Mutations in a minibinder against RibD

The target is the riboflavin biosynthesis protein RibD from Bacillaceae.

Target sequence: MNRKGRLHLENQYMKLAIDLAKQTVGQTSPNPVVGAVIVKNHEIIGMGAHLKAGEPHAERHALEMAKRNAVGATMYVTLEPCSHHGRTPPCADAVIASGISKVVIASMDPNPKVAGNGIEKLRQAKIEVEVGVMKEEADQLNRVFFHYIRTGTPYVTLKTASSIDGKIATTSGESKWITGEAARLDVHELRYEHDAILVGVETVLKDDPLLTTRLNDGGKSPIRIVLDRQLRIPVQAKMLHDNEAKTWIMTTNRASLDKITQIENKNVKVFVLKNESLAIKELLQVIGKEQVTSLLVEGGGTVNDSFLRAGKFQRLVKYLAPVIIGGASAASSFSGEGIQLLKDAPRLALLSIDKLGQDLKLIYEKKEE

Starting binder sequence: SRRRMKKLVPTLKNVGSFASKESALELIDEFFEILLPNLPYREARELAEEAKKEAIKFFESREER

The predicted pose of the binder on its target:
Amino acid sequence: MNRKGRLHLENQYMKLAIDLAKQTVGQTSPNPVVGAVIVKNHEIIGMGAHLKAGEPHAERHALEMAKRNAVGATMYVTLEPCSHHGRTPPCADAVIASGISKVVIASMDPNPKVAGNGIEKLRQAKIEVEVGVMKEEADQLNRVFFHYIRTGTPYVTLKTASSIDGKIATTSGESKWITGEAARLDVHELRYEHDAILVGVETVLKDDPLLTTRLNDGGKSPIRIVLDRQLRIPVQAKMLHDNEAKTWIMTTNRASLDKITQIENKNVKVFVLKNESLAIKELLQVIGKEQVTSLLVEGGGTVNDSFLRAGKFQRLVKYLAPVIIGGASAASSFSGEGIQLLKDAPRLALLSIDKLGQDLKLIYEKKEE
Amino acid sequence: SRRRMKKLVPTLKNVGSFASKESALELIDEFFEILLPNLPYREARELAEEAKKEAIKFFESREER
């Protein structure tokens, strides 16, 4: 095999490891997603993915498949192997003990206190280490984990579903259904990928939603977060009385203490923020301390405006339906004060466009300032 | 979930680019055995068989050329 064919195969091995890891997104929180592939004599002899927090890592799964054939093999792994003891031996130690001769790594550990420790441990054991193969793709894979480790706050995705002219309801308030079935099903996948979903209390008052996923077999439902400054949520709201998922109410000192007592239970918790406002920065700090790493905002235009003006989101997922609603008073995806000057409007980079039935799914990432 | 794991089927047929037919089919079976703690046995078996069928199609198209 010539040099170009060898490089092509090595990139394809890492691509396979990345693709294995992608399918565990939303299942491993607060841990990163990791994939691993072991190769010997240009053949795959082991594969693994980190499937669930507290379960064996991708490297160990791949080594279990490869067994004694791991001696002299090359491991492709999406993230730097850990060097810490936990419930299981560190992955770097398991790799050393297996007889692996070379490790190819896409991303380094994002935590600056421990970054490179796994690599150094492998090199001290005389294992050849190559770093940075398909790094950009692997970094995107763990963008949530990287953001959370660096900031202590969740990675925020704003989700909108609107007509082509940006409306989420008609002037009469009719909103079901603007997007087709394929887009609505895709929203359940999006919810499954997040630790928590956030709406404003007006959505609860209007729709009495459950905000659960339809993918309850083997996955966890996201925490349902309601922004409710004055604690206006109806005591009969469905999300307060089912056992489908936890519900958190974010309120202020304007909330009635008697009502807090009335609605709190084993699945419903009320957080009273220090200020009379629901400042987005404080909100995200509280949510992050509870180890929520990803937040999906399915808010109406007012909630979306709050996140927009605070500059506290990393991604926008837009479902765009081929319908025109019009009407000056029809509810928009973003409302409220808005951005006053074009120079202050956040800029976005388009990551993908997908057709879902007759709808479009657009994914944007916010550019850093 | 079975739905998320089904998305692995196209990925796993790519193993056929790097292994003999027999080796690829064995790797697919072994990989889905690792998934058993997270899927019912019947579902894991069905996904493994689906992935193997796609891999076999890949090898057959290569032989016909």
């Amino acid at each position: 095999m010539n040099r170009k064919g060898r490089l092509h195969l090595e990139n394809q091995y890492m691509k396979l490891a990345i693709d294995l890891a992608k399918q565990t997104v939303g299942q491993t929180s607060p841990n990163p997603v990791v994939g691993a592939v072991i190769v010997k004599n240009h053949e795959i002899i082991g594969m693994g993915a980190h499937l669930k927090a507290g379960e064996p890592h991708a490297e160990r799964h791949a080594l279990e498949m490869a067994k004694r054939n791991a001696v002299g093999a090359t491991m492709y792994v999406t993230l730097e192997p850990c060097s810490h003891h936990g419930r299981t031996p560190p992955c770097a130690d398991a790799v050393i003990a297996s007889g692996i001769s070379k490790v190819v790594i896409a991303s380094m550990d994002p935590n600056p206190k421990v970054a490179g420790n796994g690599i150094e441990k492998l090199r001290q054991a005389k294992i050849e280490v190559e770093v940075g193969v398909m790094k950009e793709e692997a970094d995107q894979l763990n963008r949530v984990f990287f953001h959370y480790i660096r900031t202590g706050t969740p990675y925020v995705t704003l989700k909108t579903a609107s007509s082509i002219d940006g409306k989420i309801a008609t002037t009469s308030g009719e909103s079901k259904w603007i997007t087709g079935e394929a887009a609505r099903l895709d929203v359940h996948e999006l919810r499954y990928e997040h630790d928590a979903i956030l709406v404003g209390v007006e959505t609860v008052l209007k729709d009495d939603p459950l905000l659960t996923t339809r993918l309850n077999d083997g996955g966890k439902s996201p925490i349902r977060i309601v922004l409710d400054r004055q604690l206006r949520i109806p005591v009969q709201a469905k999300m307060l009385h089912d056992n489908e998922a936890k519900t958190w109410i974010m309120t202020t000192n304007r909330a009635s203490l008697d009502k807090i007592t009335q609605i709190e239970n084993k699945n419903v918790k009320v957080f009273v923020l220090k200020n009379e406002s629901l400042a987005i920065k404080e909100l995200l700090q509280v949510i992050g301390k509870e180890q929520v790493t990803s937040l999906l905002v399915e808010g109406g235009g007012t909630v979306n405006d709050s996140f927009l003006r605070a500059g506290k989101f990393q991604r926008l997922v837009k479902y765009l339906a081929p319908v025109i609603i019009g009407g000056a008073s029809a509810a928009s995806s973003f409302s409220g004060e808005g951005i006053q000057l074009l120079k202050d409007a956040p800029r976005l980079a388009l990551l993908s466009i997908d057709k879902l039935g007759q709808d479009l799914k657009l994914i944007y990432e916010k550019k850093e300032e | 979930s079975r739905r998320r794991m089904k998305k692995l089927v196209p990925t796993l047929k790519n193993v056929g680019s790097f292994a003999s037919k027999e080796s690829a089919l064995e790797l697919i079976d072994e990989f889905f055995e690792i998934l058993l703690p997270n899927l019912p046995y019947r579902e894991a078996r069905e996904l493994a068989e689906e992935a193997k069928k796609e891999a076999i199609k890949f090898f057959e198209s290569r032989e016909e050329r």

Nothing here is measured in the laboratory: every structure and every verdict on a mutation comes from computational prediction.

(1) For binding to the target, F to Y at position 31 with L to Q at position 35 is predicted to be beneficial. The ring in binder helix 2 keeps target M47 and exchanges L20 for M65. Loop residue Q35 rests against target L51 and H61, where leucine only grazed L51. More polar side chains may suit this region, though neither is tested alone. This design becomes the template.

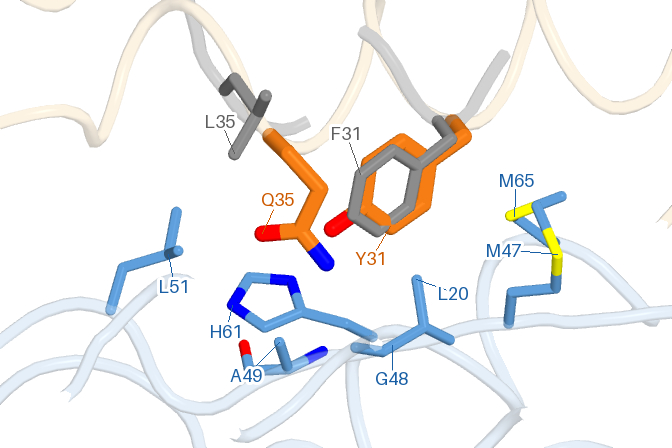
F to Y at position 31 and L to Q at position 35 near target L20, M47, L51, H61 and M65, with old side chains gray, new ones orange and target residues blue. Dashes in these pictures mark polar contacts in a single prediction; the discussion ignores those that don't recur across predictions.

(2) For this binder, L to W at position 27 with E to Y at position 30 is predicted to hinder binding severely. In the template, these helix 2 residues pack against target I44, I45 and M65, and E30 pairs with target K67. The mutant cannot be placed reliably, so crowding by the rings and loss of the salt bridge are only possible explanations. The template is unchanged.

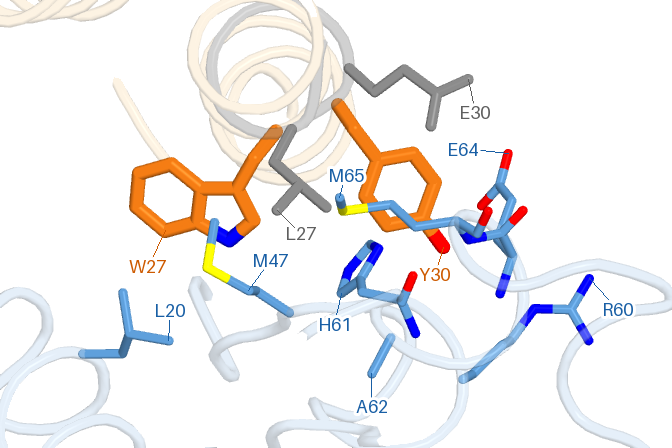
L to W at position 27 and E to Y at position 30, overlaid on the template's pose near target M47, H61, E64 and M65.

(3) The bottom line on T to V at position 11 with N to R at position 14 is improved predicted binding. In helix 1, V11 keeps threonine's contacts with target D19 and L20, while R14 forms a salt bridge to D19 where asparagine had no stable partner. Both the charge pair and the more hydrophobic surface beside L20 could contribute. Both mutations enter the template.

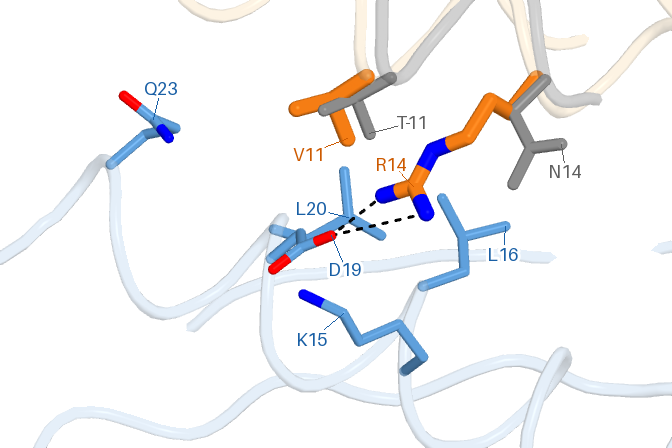
T to V at position 11 and N to R at position 14 beside target D19, L20 and Q23.

(4) The combination of R to E at position 2, R to Y at position 3, K to R at position 6 and L to F at position 8 is annotated as affinity-enhancing in the prediction. In the N-terminal loop, previously with little contact at these positions, E2 pairs with target K52, and Y3 packs against K52 and E55 and hydrogen-bonds to E55. In helix 1, R6 only brushes target D217, but F8 extends leucine's Q23 contact to L20, T24, A49 and L51, a largely nonpolar patch suited to a ring. Binder R4 also gains a salt bridge to target D217. The credit cannot be divided, and all four are carried forward.

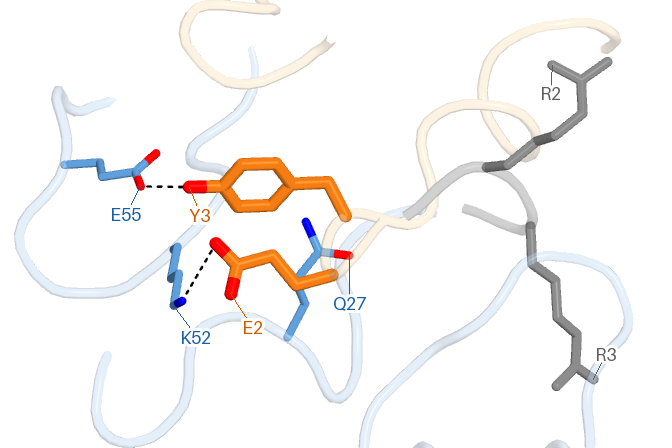
R to E at position 2 and R to Y at position 3 near target Q27, K52 and E55, with the old binder overlaid on the new pose.

(5) Under Y to R at position 3 and L to K at position 25, the interface is expected to become much weaker. R3 gives up target K52 and E55 for a marginal contact with E189, the binder shifts, and its E2 loses target K52. Position 25 has no lasting contact either way, which points toward the loss of tyrosine as the cause. The template stands.

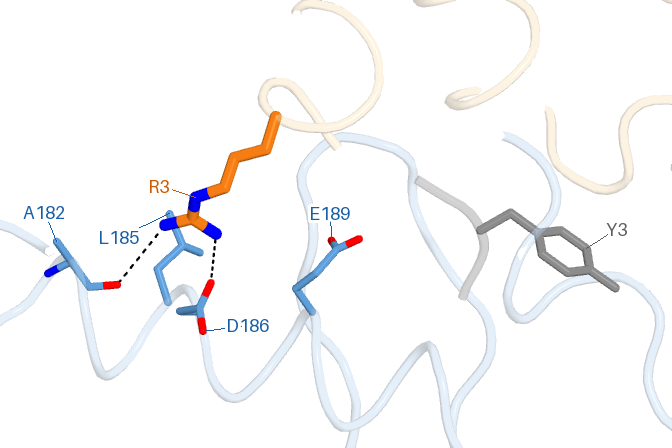
Y to R at position 3 near target L185, D186 and E189, with the old binder overlaid on the new pose.

(6) Should the binder carry Y to R at position 3 and L to R at position 36, its predicted affinity falls. Neither arginine finds a stable partner. The pose moves, separating binder E2 from target K52 and binder R4 from target E189 and Y192, which suggests that Y3 positions its neighbors. Neither mutation is kept.

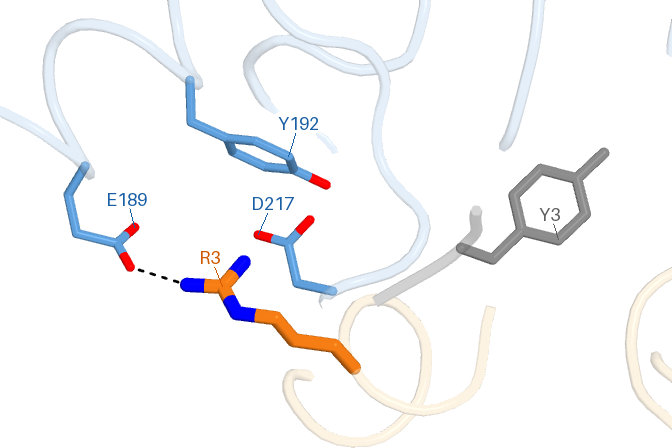
Y to R at position 3 near target E189, Y192 and D217, with the old binder overlaid on the new pose.

(7) For binding to the target, L to I at position 12 with F to Y at position 18 is computed to be harmful. In helix 1, I12 still meets target M47. Y18 keeps target Y13, L16 and I44 and adds a backbone hydrogen bond to I44, but loses Q12. Binder L27 and I34 also lose target I44 and H61, respectively, so the lost packing may outweigh the new bond. The template is retained.

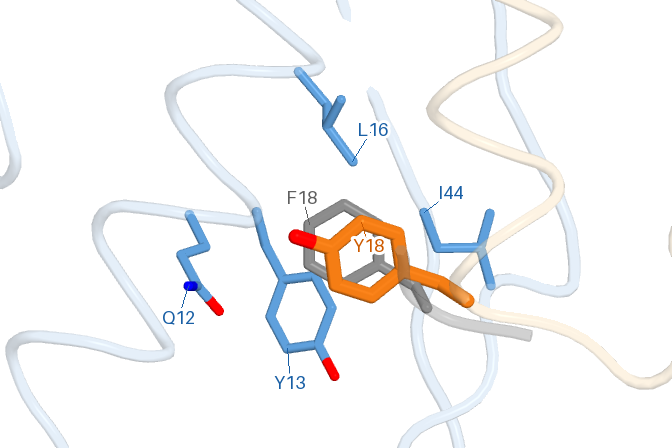
F to Y at position 18 among target Q12, Y13, L16 and I44.

(8) L to A at position 12 with N to L at position 38 hinders this binder's predicted binding. Alanine appears too short to reach target M47 as leucine does. Loop residue L38 skims target L51, K52, E55 and H61, little improvement on asparagine's light contact with E55. The design is set aside.

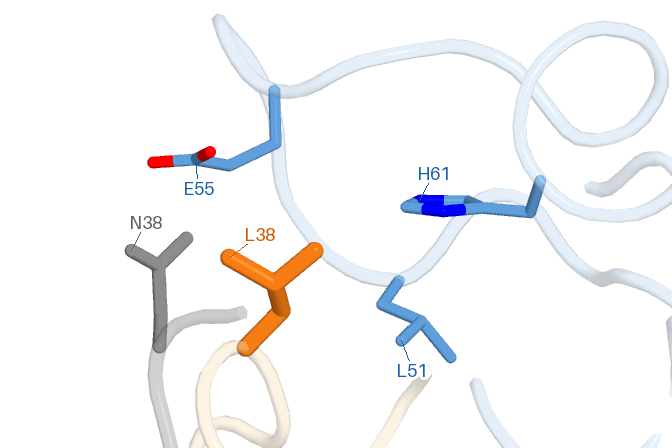
N to L at position 38 near target L51, E55 and H61, with the old binder overlaid on the new pose.

(9) For R to K at position 4, F to M at position 8, V to M at position 11 and F to L at position 18, the net result is poorer predicted binding. K4 merely touches target D217, whereas arginine bridges E189 and D217 and packs against Y192, G218 and G219. M8 leaves the nonpolar patch, M11 loses target Q23, and L18 keeps phenylalanine's partners. The binder shifts, plausibly through the losses at positions 4 and 8. The template stays.

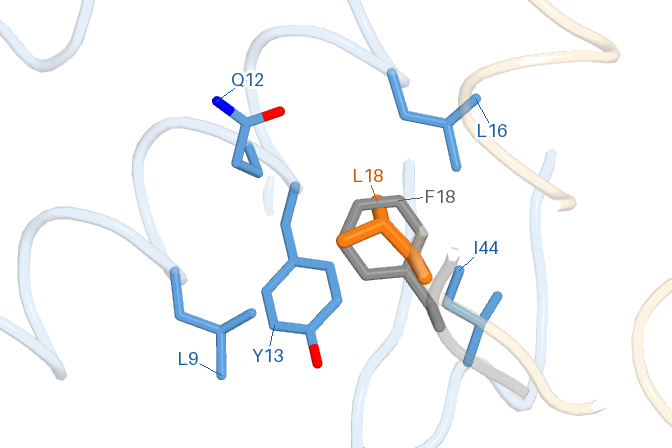
F to L at position 18 among target Q12, Y13, L16 and I44.

(10) The predicted annotation for R to M at position 4 with F to W at position 8 is affinity-reducing. Uncharged M4 touches target D217 but cannot form salt bridges. W8 retains only target Q23, perhaps being too large for phenylalanine's site. The pose shifts, and binder E2 and Y3 leave target K52. Neither mutation is adopted.

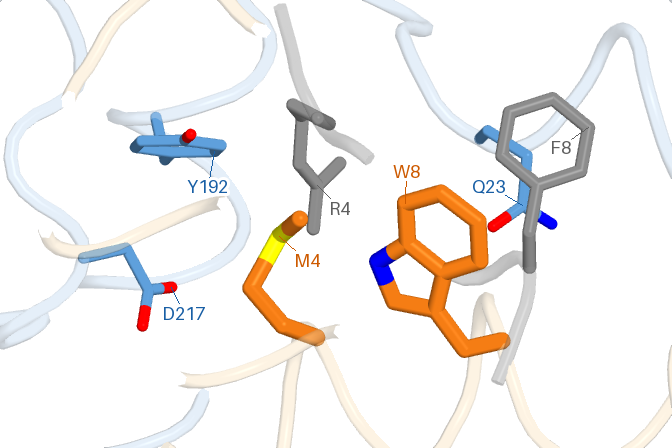
R to M at position 4 and F to W at position 8 near target Q23, Y192 and D217, with the old binder overlaid on the new pose.

(11) Under R to N at position 4 and Q to L at position 35, the modelled interface becomes far weaker. Short, neutral N4 loses both salt bridges and only grazes target Q23. L35 packs against target L51, but the binder moves and its E2 and Y3 again lose target K52. Position 4 seems to need arginine's reach and charge. The template is unchanged.

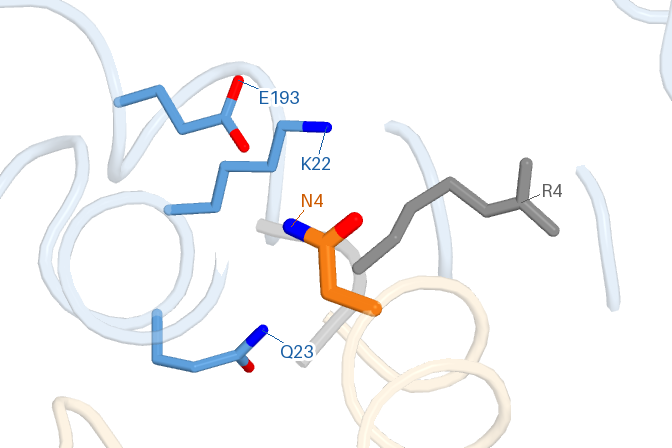
R to N at position 4 near target K22, Q23 and E193, with the old binder overlaid on the new pose.

(12) Should the binder carry Q to K at position 35 and L to R at position 36, its affinity is expected to rise. K35 trades light contacts with target L51 and H61 for one with E64. R36 packs against L51, which leucine did not, and binder P37 gains target E55. Positive charge may suit this acidic neighborhood, although neither new residue forms a salt bridge. R36 made no stable contact in design 6, so its role appears to depend on context. This design becomes the template.

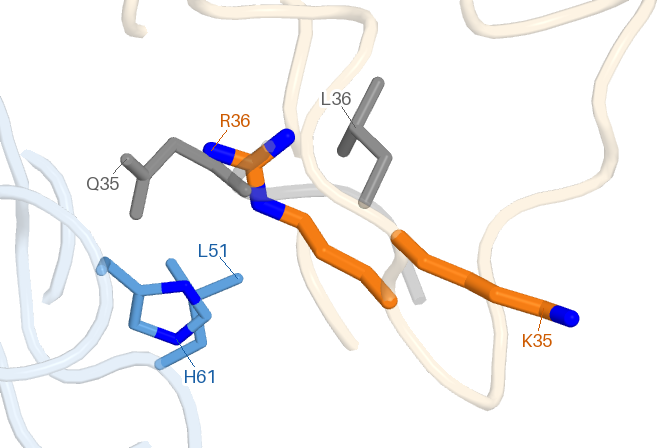
Q to K at position 35 and L to R at position 36 near target L51 and H61, with the old binder overlaid on the new pose.

(13) For binding to the target, Y to R at position 3 with F to L at position 18 is predicted to be very harmful. L18 preserves the ring's contacts. R3 leaves target Q27, L51, K52 and E55 for D217 and a salt bridge with E189, which binder R4 loses. The arginines may compete for the same acidic site. The template stands.

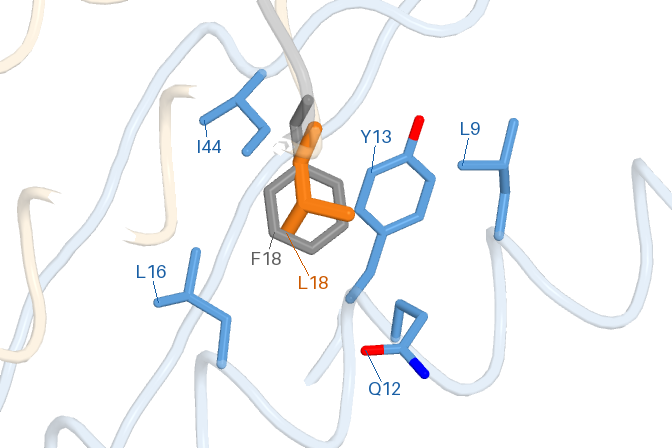
F to L at position 18 beside target Y13, L16 and I44.

(14) For this binder, Y to F at position 3 with L to K at position 27 is computed to hinder binding. F3 keeps target L51 and K52 but loses Q27 and, lacking a hydroxyl, the hydrogen bond to E55. K27 leaves hydrophobic target I44 and I45 for M65. Either loss could be responsible, and neither mutation is kept.

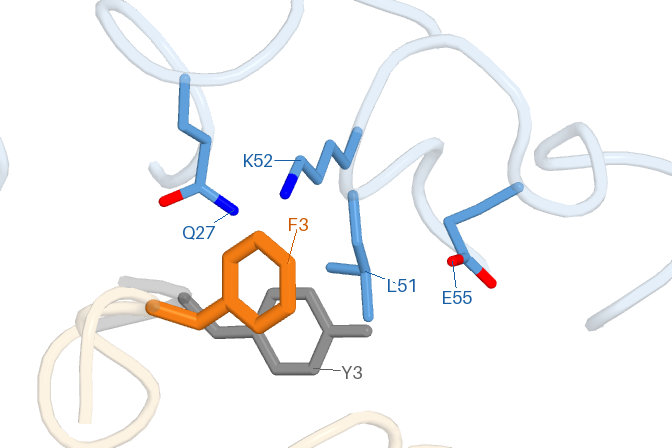
Y to F at position 3 near target Q27, L51, K52 and E55.

(15) The bottom line on Y to R at position 3 with A to E at position 19 is much poorer predicted binding. Loop residue E19 gains a hydrogen bond to the backbone of target I44. R3, however, replaces tyrosine's contacts with target D217 alone, while binder E2 and R4 lose their salt bridges to target K52 and E189. The recurring pattern implicates position 3, although it is never mutated alone. The template is retained.

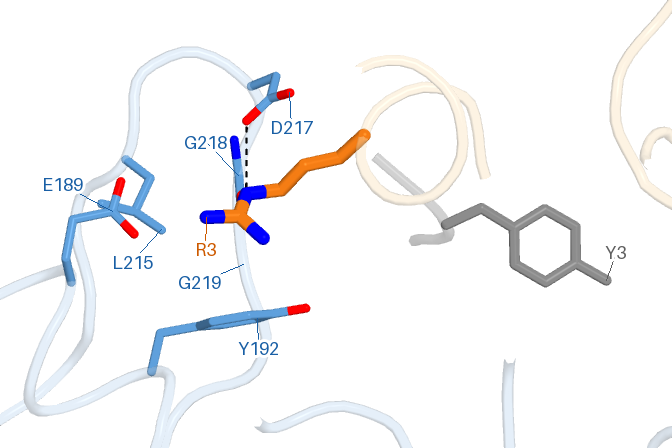
Y to R at position 3 near target E189, Y192 and D217, with the old binder overlaid on the new pose.

Design 12 is the best overall, with a confidently modelled interface and far better predicted binding than the start. It combines the mutations of designs 1, 3, 4 and 12, with K replacing Q at position 35.

Final binder sequence: SEYRMRKFVPVLKRVGSFASKESALELIDEYFEIKRPNLPYREARELAEEAKKEAIKFFESREER

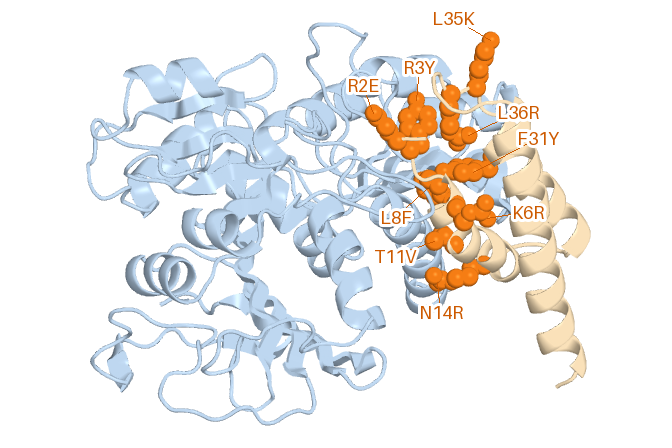
The final complex, with the target pale blue, the binder pale orange and side chains that differ from the start as orange spheres.

The predictions favor a binder whose N-terminal loop spans two target sites: an acid at position 2 and tyrosine at 3 for target K52 and E55, and arginine at 4 for target E189 and D217. Along helix 1, they favor phenylalanine at 8 for the patch around target L20 and A49, valine at 11 beside L20, leucine at 12 on M47, arginine at 14 for D19, and phenylalanine at 18 for Y13, L16 and I44. Further along, they favor leucine at 27 on target I44 and I45, glutamate at 30 and tyrosine at 31 by M65, and basic residues at 35 and 36 near E64 and L51. Although mutations are only tested in combination, the predictions argue against arginine at 3, replacing R4 or F8, shortening L12, and placing bulky rings at 27 and 30 together.